# Design review: an antibody Fv against a bacterial ABM domain-containing protein

Target, a bacterial ABM domain-containing protein: MIRLNVFIQVEKSCRDKVLDIARKLTECSLKEPGCVAYDIFESSTRPDVLMICETWKDADALSIHEQTAHFVSYVGKMKELSEMKLEKFNF

Starting Fv: VH: EVQLVQSGAEVKKPGESLKISCKGSGYTFTNIDVGWVRQMPGKGLEWMGIIDPYFDQERYSPSFQGQVTISADKSITTAYLQWSSLKASDTAMYYCARGLASDKSGVLALWGQGTLVTVSS VL: DIVMTQTPLSSPVTLGQPASISCRSSQSLLDNDGITYLSWLQQRPGQPPRLLIYEVSNRDSGVPDRFSGSGAGTDFTLKISRVEAEDVGVYYCMQGVILPLTFGGGTKVEIK

The two are predicted to dock like this:
Amino acid sequence: MIRLNVFIQVEKSCRDKVLDIARKLTECSLKEPGCVAYDIFESSTRPDVLMICETWKDADALSIHEQTAHFVSYVGKMKELSEMKLEKFNF
Amino acid sequence: EVQLVQSGAEVKKPGESLKISCKGSGYTFTNIDVGWVRQMPGKGLEWMGIIDPYFDQERYSPSFQGQVTISADKSITTAYLQWSSLKASDTAMYYCARGLASDKSGVLALWGQGTLVTVSS
Amino acid sequence: DIVMTQTPLSSPVTLGQPASISCRSSQSLLDNDGITYLSWLQQRPGQPPRLLIYEVSNRDSGVPDRFSGSGAGTDFTLKISRVEAEDVGVYYCMQGVILPLTFGGGTKVEIK
């Protein structure tokens, strides 16, 4: 399986908008056959930090996810409103 | 003001290498993926692949996987398409294209002027 | 890969008369986000492609209102209500719901 942690740093003025985008991306991603888990989290100690945690069945499932219109659209919007850093693990 | 400006026409022989460029300006280069499209003489459009300069990740159409290399240099806001060994069948017009800004998704909205590549003995 | 099939291959039209172009996809272009990712491109002679219509029916900026798109699922139509001399060229449908992006084979519009 593949685990992704996507750390999102976002200014207060954009935080609610980025959360709304991330919720929509979560809804779309959970409908994908290869999605094992997907959710958006808020840091309890850092108000400018969010995190998306994703688990994909395999590399092919993750590759399909990254090729979808909803991925390109919602991630594109988050690139404009925040800074994202990605950690990837195989397990 | 938003532009994709491509490098000039190329005349090459089979077996030669080639790298053509697409410079984006008037927008934040890392925020929008750049794609490459081939148009063979008198034929339709074929999507070759894409580069995400934000995450430094490229993806290829299955038909072009292993045939070309797509890359970007974000310090000069430029995407590249390159061949290690050209074939006569690579003779075509090559376009770069990018998507819309965040509110108009899933399309190739802005196109470069094209780079004509001619490969002949 | 999603196959995009355009008809007709050629559409000779009398100036000022309507034109209609059909596009069919091998599978639905409706994504999980509720948006249908079908676009129309225009390629005038000697020019790069230009976006006309995105998301089935939305005209891009600067596109005249004589161009309209319609359809759903797998069946889509581009209409030109009154063809002008500047409308000569090849029109392509394109799907953006999943990579690889794929295009229809093109429809040549010309004045007869």

The site is mostly helical, covering target S63 to E80, with C28 and K31 on one side and the strand around M84 on the other. The heavy chain (HC) gathers around target K79 and also reaches E66, while the light chain (LC) follows Q67 to H70 and extends to C28.

Binder residues always carry HC or LC, and unprefixed residues belong to the target. Numbering runs sequentially along each chain and follows no antibody scheme. All structures and binding effects described here are computed, with nothing measured.

## 1. HC R59->Y

In the starting Fv, which is the first working design, HC R59 in CDR-H2 forms a salt bridge with E66 and rests against E66 and Q67. The change to tyrosine is predicted to be strongly affinity-reducing.

The mutant has no reliable modelled pose, so its contacts cannot explain the loss. Removing the charge and introducing a rigid phenol are both possible causes.

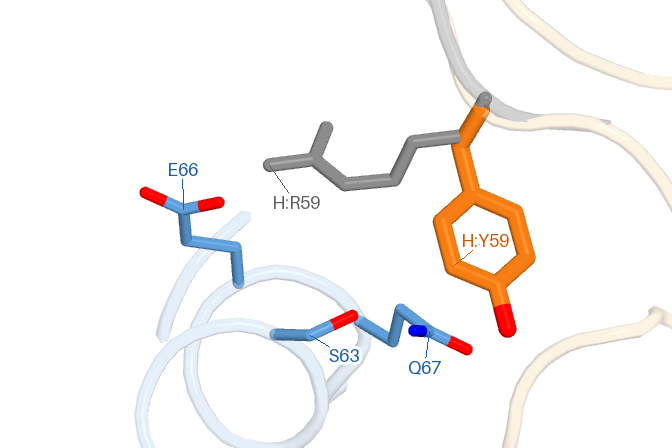
HC R59->Y overlaid on the earlier pose, with the old side chain gray, the new one orange, and target S63, E66 and Q67 blue. Only one of the repeated predictions is pictured each time, with dashes for its possible hydrogen bonds; only those that persist from model to model count as bonds in the text.

## 2. HC N31->H

HC N31 in CDR-H1 lies against K79. With histidine here, the Fv is a stronger predicted hit than the working design, and the change is carried forward.

The histidine keeps the K79 contact, adds a hydrogen bond to its backbone and reaches E80. The gain plausibly comes from a ring that offers more packing surface than an amide while remaining able to hydrogen-bond.

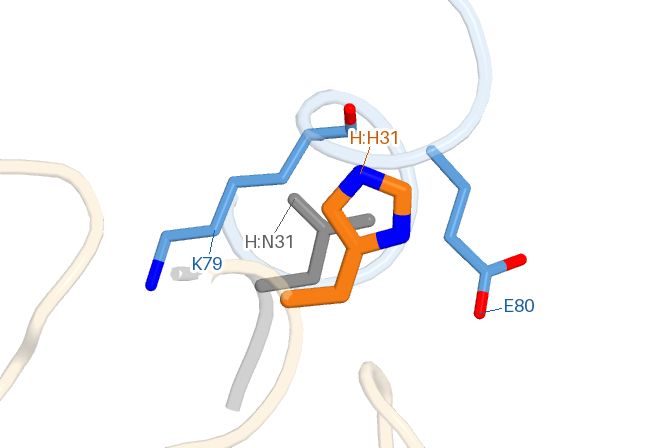
HC N31->H beside target K79 and E80.

## 3. HC S105->Y

In the working design, HC S105 in CDR-H3 only grazes V72. The computed outcome of placing tyrosine here is a large loss of binding, so serine stays.

No dependable pose emerges. A small residue may be needed where the loop passes the target helix, though no contacts confirm this.

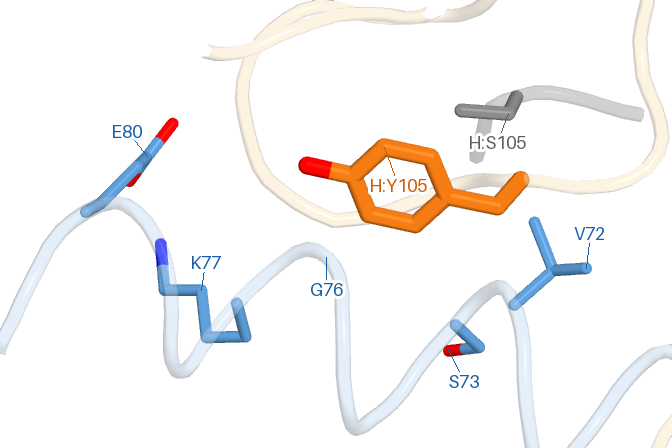
HC S105->Y superimposed on the earlier pose, with target V72, S73, G76, K77 and E80.

## 4. LC L99->F

LC L99 in CDR-L3 packs against Q67, and their backbones share a hydrogen bond. From the prediction, it would seem that phenylalanine leaves affinity much lower.

The mutant cannot be placed on the target with confidence. Phenylalanine preserves hydrophobicity, so shape is the likelier problem: a broad ring might keep the two backbones apart.

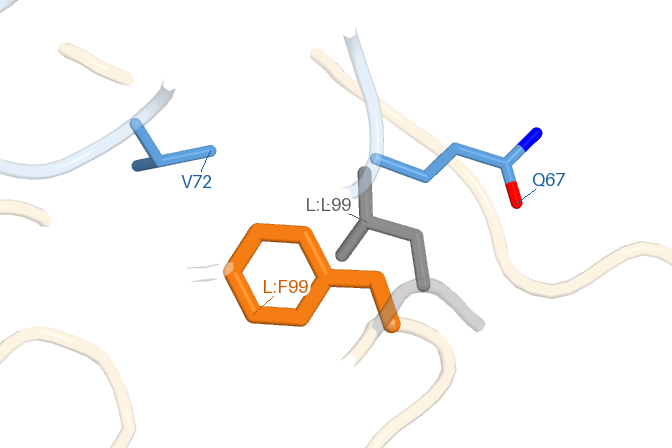
LC L99->F with target Q67 and V72.

## 5. LC D31->T

LC D31 in CDR-L1 touches A69 and H70, and hydrogen-bonds to both the backbone and the side chain of H70. Relative to the working design, threonine makes the Fv a far poorer predicted binder.

Its bound arrangement is uncertain. A short, branched side chain with a single hydroxyl probably cannot reproduce the way the carboxylate holds H70.

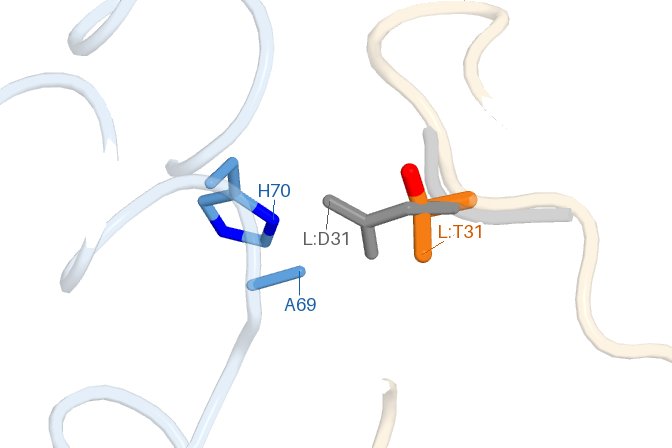
LC D31->T laid over the earlier pose, near target A69 and H70.

## 6. LC D33->L

LC D33, in the same loop, sits against H70. Given leucine, the mutant is expected to fall well short of the working design in binding.

There is no trustworthy pose to inspect. Leucine is branched like aspartate but nonpolar, which suggests that polarity or charge matters here, perhaps for the conformation of the loop.

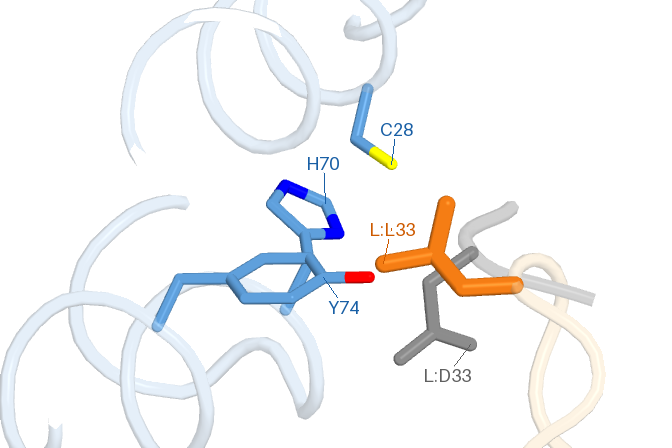
LC D33->L with target C28, H70 and Y74.

## 7. HC unchanged, LC D33->Y

This mutant replaces the same aspartate beside H70 with tyrosine. The prediction marks the change as sharply affinity-reducing, and LC D33 remains.

Again the pose is unresolved. Both replacements are larger and uncharged, so the position appears to prefer a compact acid, although size and charge cannot be separated.

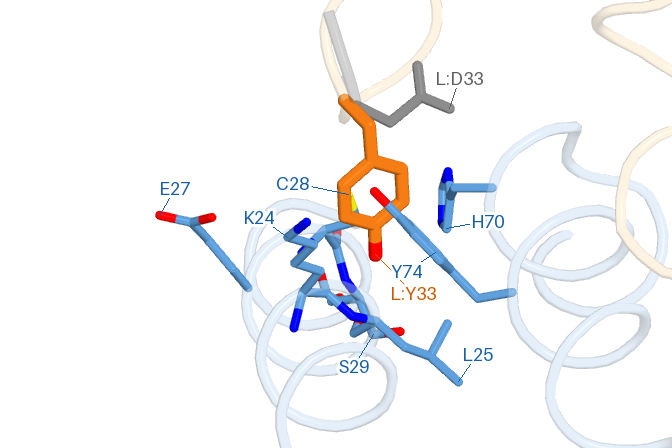
LC D33->Y overlaid on the earlier pose, among target K24, L25, E27, C28, S29, H70 and Y74.

## 8. HC H31->Y

HC H31 contacts K79 and E80 and hydrogen-bonds to the K79 backbone. With tyrosine, the Fv is modelled as a much weaker hit than the working design, so histidine is kept.

The mutant yields no convincing pose. An aromatic ring alone is evidently insufficient, and the smaller size of histidine or the placement of its nitrogens may be what suits this spot.

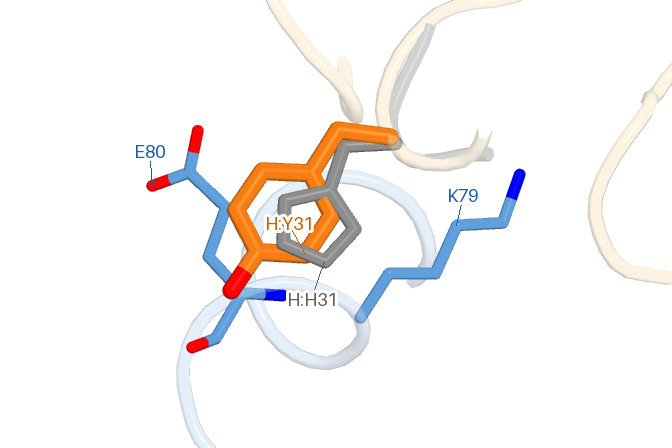
HC H31->Y superimposed on the earlier pose, beside target K79 and E80.

## 9. HC D52->Y

HC D52 in CDR-H2 forms a salt bridge with K79. The predicted outcome of the change to tyrosine is a loss of binding, and the working design stands.

The tyrosine only brushes E66, V72 and K79, and HC F55 loses its contact with M84. The mutant seems to trade a charge pair for marginal contacts while disturbing the packing nearby.

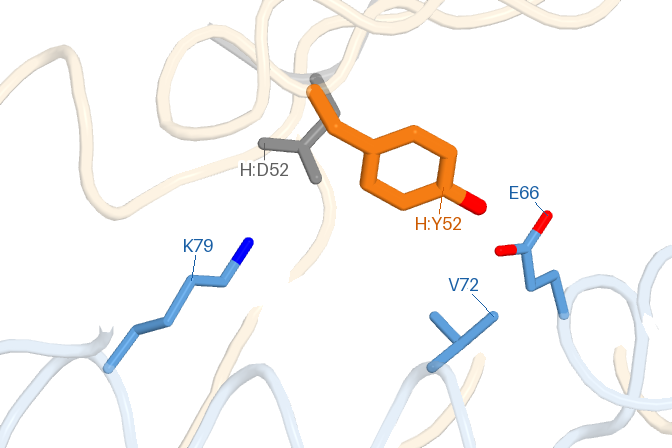
HC D52->Y with target E66, V72 and K79.

## 10. HC R59->F

In the working design, HC R59 still makes its salt bridge with E66. Phenylalanine would seem to leave computed affinity about where it was, and the change is not adopted.

The ring rests on Q67, which may compensate for the missing salt bridge. Lost charge alone is therefore an unlikely explanation for mutant 1. The tyrosine hydroxyl may be responsible, though the two mutants also differ at HC position 31.

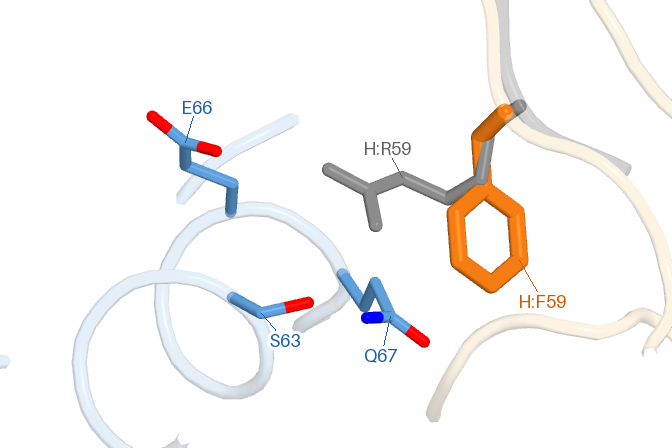
HC R59->F near target S63, E66 and Q67.

## 11. LC L99->S

Serine replaces LC L99, which holds Q67 through packing and a backbone hydrogen bond. Compared with the working design, this makes the Fv a much poorer binder in the prediction.

No clear pose is available. Serine could in principle make the same backbone bond, so the side chain probably matters. Together with mutant 4, this points to a need for a medium-sized aliphatic residue.

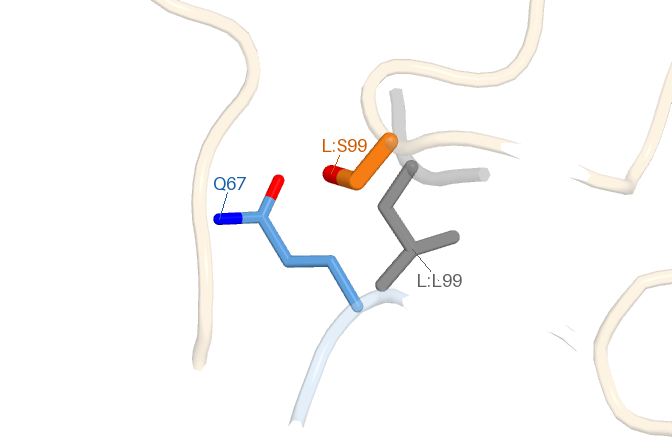
LC L99->S laid over the earlier pose, next to target Q67.

## 12. HC D33->E

HC D33 in CDR-H1 also forms a salt bridge with K79. Given glutamate, the mutant is expected to roughly equal the working design in binding, and aspartate is retained.

The longer acid makes only glancing contact with V72 and K79, without the salt bridge. Negative charge near the lysine may be enough, but no neutral replacement tests that idea.

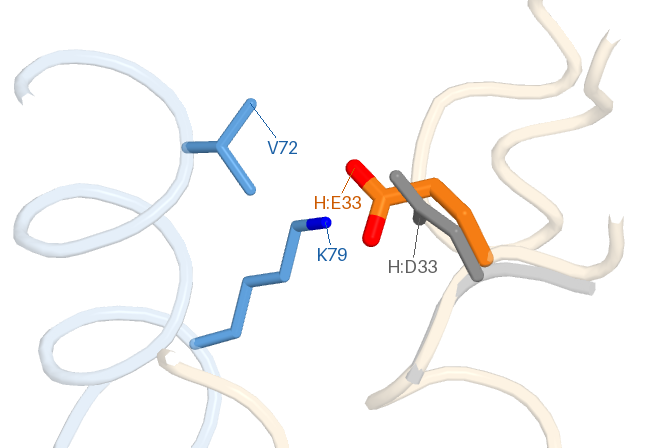
HC D33->E with target V72 and K79.

## 13. HC G106->F

HC G106 in CDR-H3 has no consistent contact with the target. The change to phenylalanine is predicted to be strongly affinity-enhancing, and it joins HC H31 in the working design.

The ring packs against Q67, A69 and V72, while LC D31 gives up its contact with A69. The likely benefit is burial of a small, largely nonpolar patch that glycine has no side chain to cover.

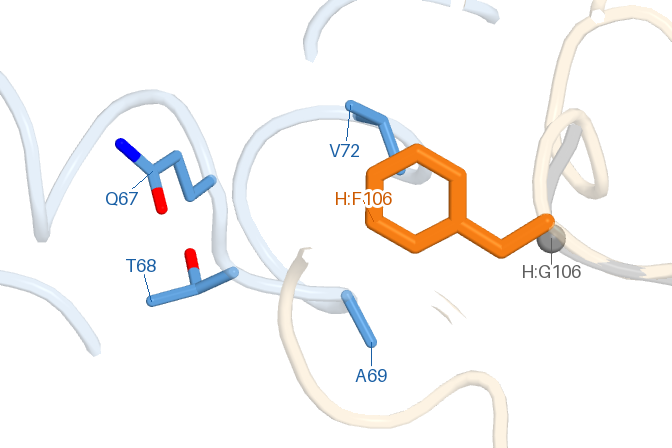
HC G106->F with target Q67, T68, A69 and V72.

## 14. HC S102->R

HC S102 in CDR-H3 touches E80 and hydrogen-bonds to it. With arginine, the Fv is a weaker predicted hit than the working design, so serine stays.

The arginine contacts E80 and forms a salt bridge with it, but HC Y54 loses its hydrogen bond to the M84 backbone. Accommodating the long side chain may shift the interface at a cost the new charge pair does not repay.

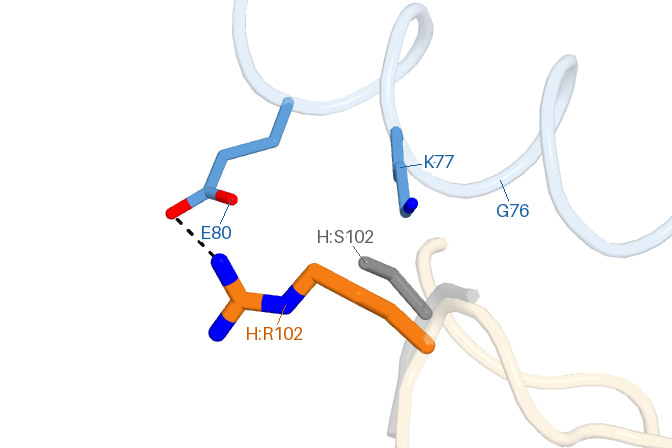
HC S102->R near target G76, K77 and E80.

## 15. LC D31->Y

LC D31 lies against H70 and hydrogen-bonds to its backbone and side chain. Relative to the working design, tyrosine makes the Fv a far poorer modelled binder, and the change is dropped.

The tyrosine touches A69 and H70 and bonds to the H70 side chain, but the backbone bond disappears. LC N32 loses its hydrogen bond and packing with C28, and LC D33 leaves H70, while HC S102 gains contact with G76. The bulky ring appears to displace CDR-L1.

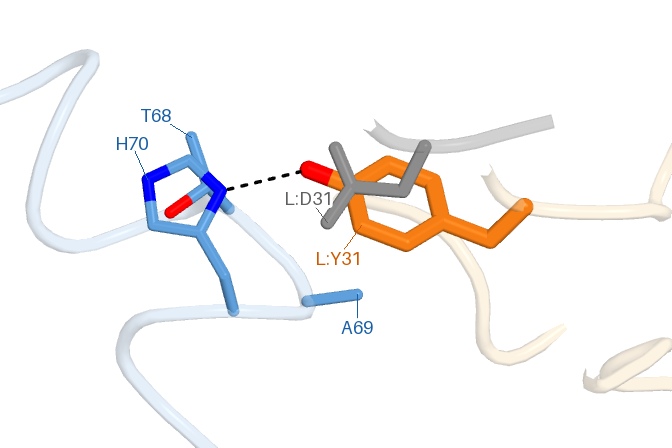
LC D31->Y with target T68, A69 and H70.

## The final design and what the target wants

The best design overall carries HC N31->H/G106->F and is predicted to bind far better than the starting Fv.

Final Fv: VH: EVQLVQSGAEVKKPGESLKISCKGSGYTFTHIDVGWVRQMPGKGLEWMGIIDPYFDQERYSPSFQGQVTISADKSITTAYLQWSSLKASDTAMYYCARGLASDKSFVLALWGQGTLVTVSS VL: DIVMTQTPLSSPVTLGQPASISCRSSQSLLDNDGITYLSWLQQRPGQPPRLLIYEVSNRDSGVPDRFSGSGAGTDFTLKISRVEAEDVGVYYCMQGVILPLTFGGGTKVEIK

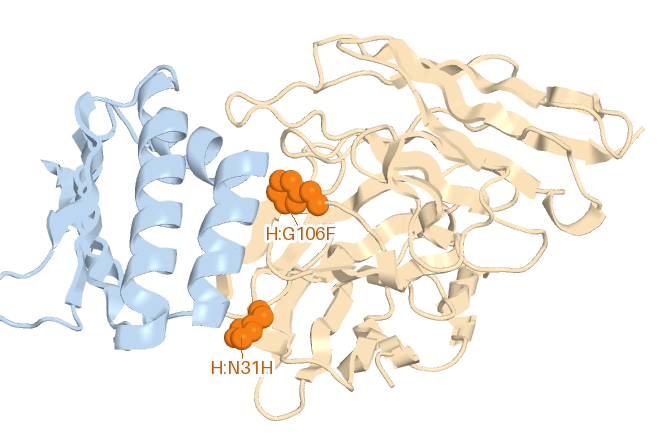
The whole final complex, with the target pale blue, the binder pale orange, and the side chains of HC N31->H/G106->F as orange spheres.

The predictions favor a hydrophobic ring at HC position 106, covering Q67, A69 and V72, and histidine at HC position 31 beside K79 and E80. In the final complex the histidine keeps its packing but not its backbone hydrogen bond, so that bond may be dispensable.

Around K79, they favor acids at HC positions 33 and 52, with either aspartate or glutamate at the former. HC Y54 and HC F55 supply aromatic packing on K79 and M84, though neither is varied. Serine is preferred to arginine at HC position 102, facing E80, and HC position 59 accepts arginine or phenylalanine.

On the light chain, the predictions favor the compact acids LC D31 and LC D33 at H70, with LC N32 reaching C28. They also favor leucine at LC position 99, where the CDR-L3 backbone pairs with Q67 and, through LC V97, with A69.

They argue against resizing LC L99, replacing either CDR-L1 aspartate, or placing tyrosine at HC positions 31, 52, 59 or 105. Added bulk is favored where it reaches uncovered target surface and leaves the existing hydrogen bonds to the target backbone in place.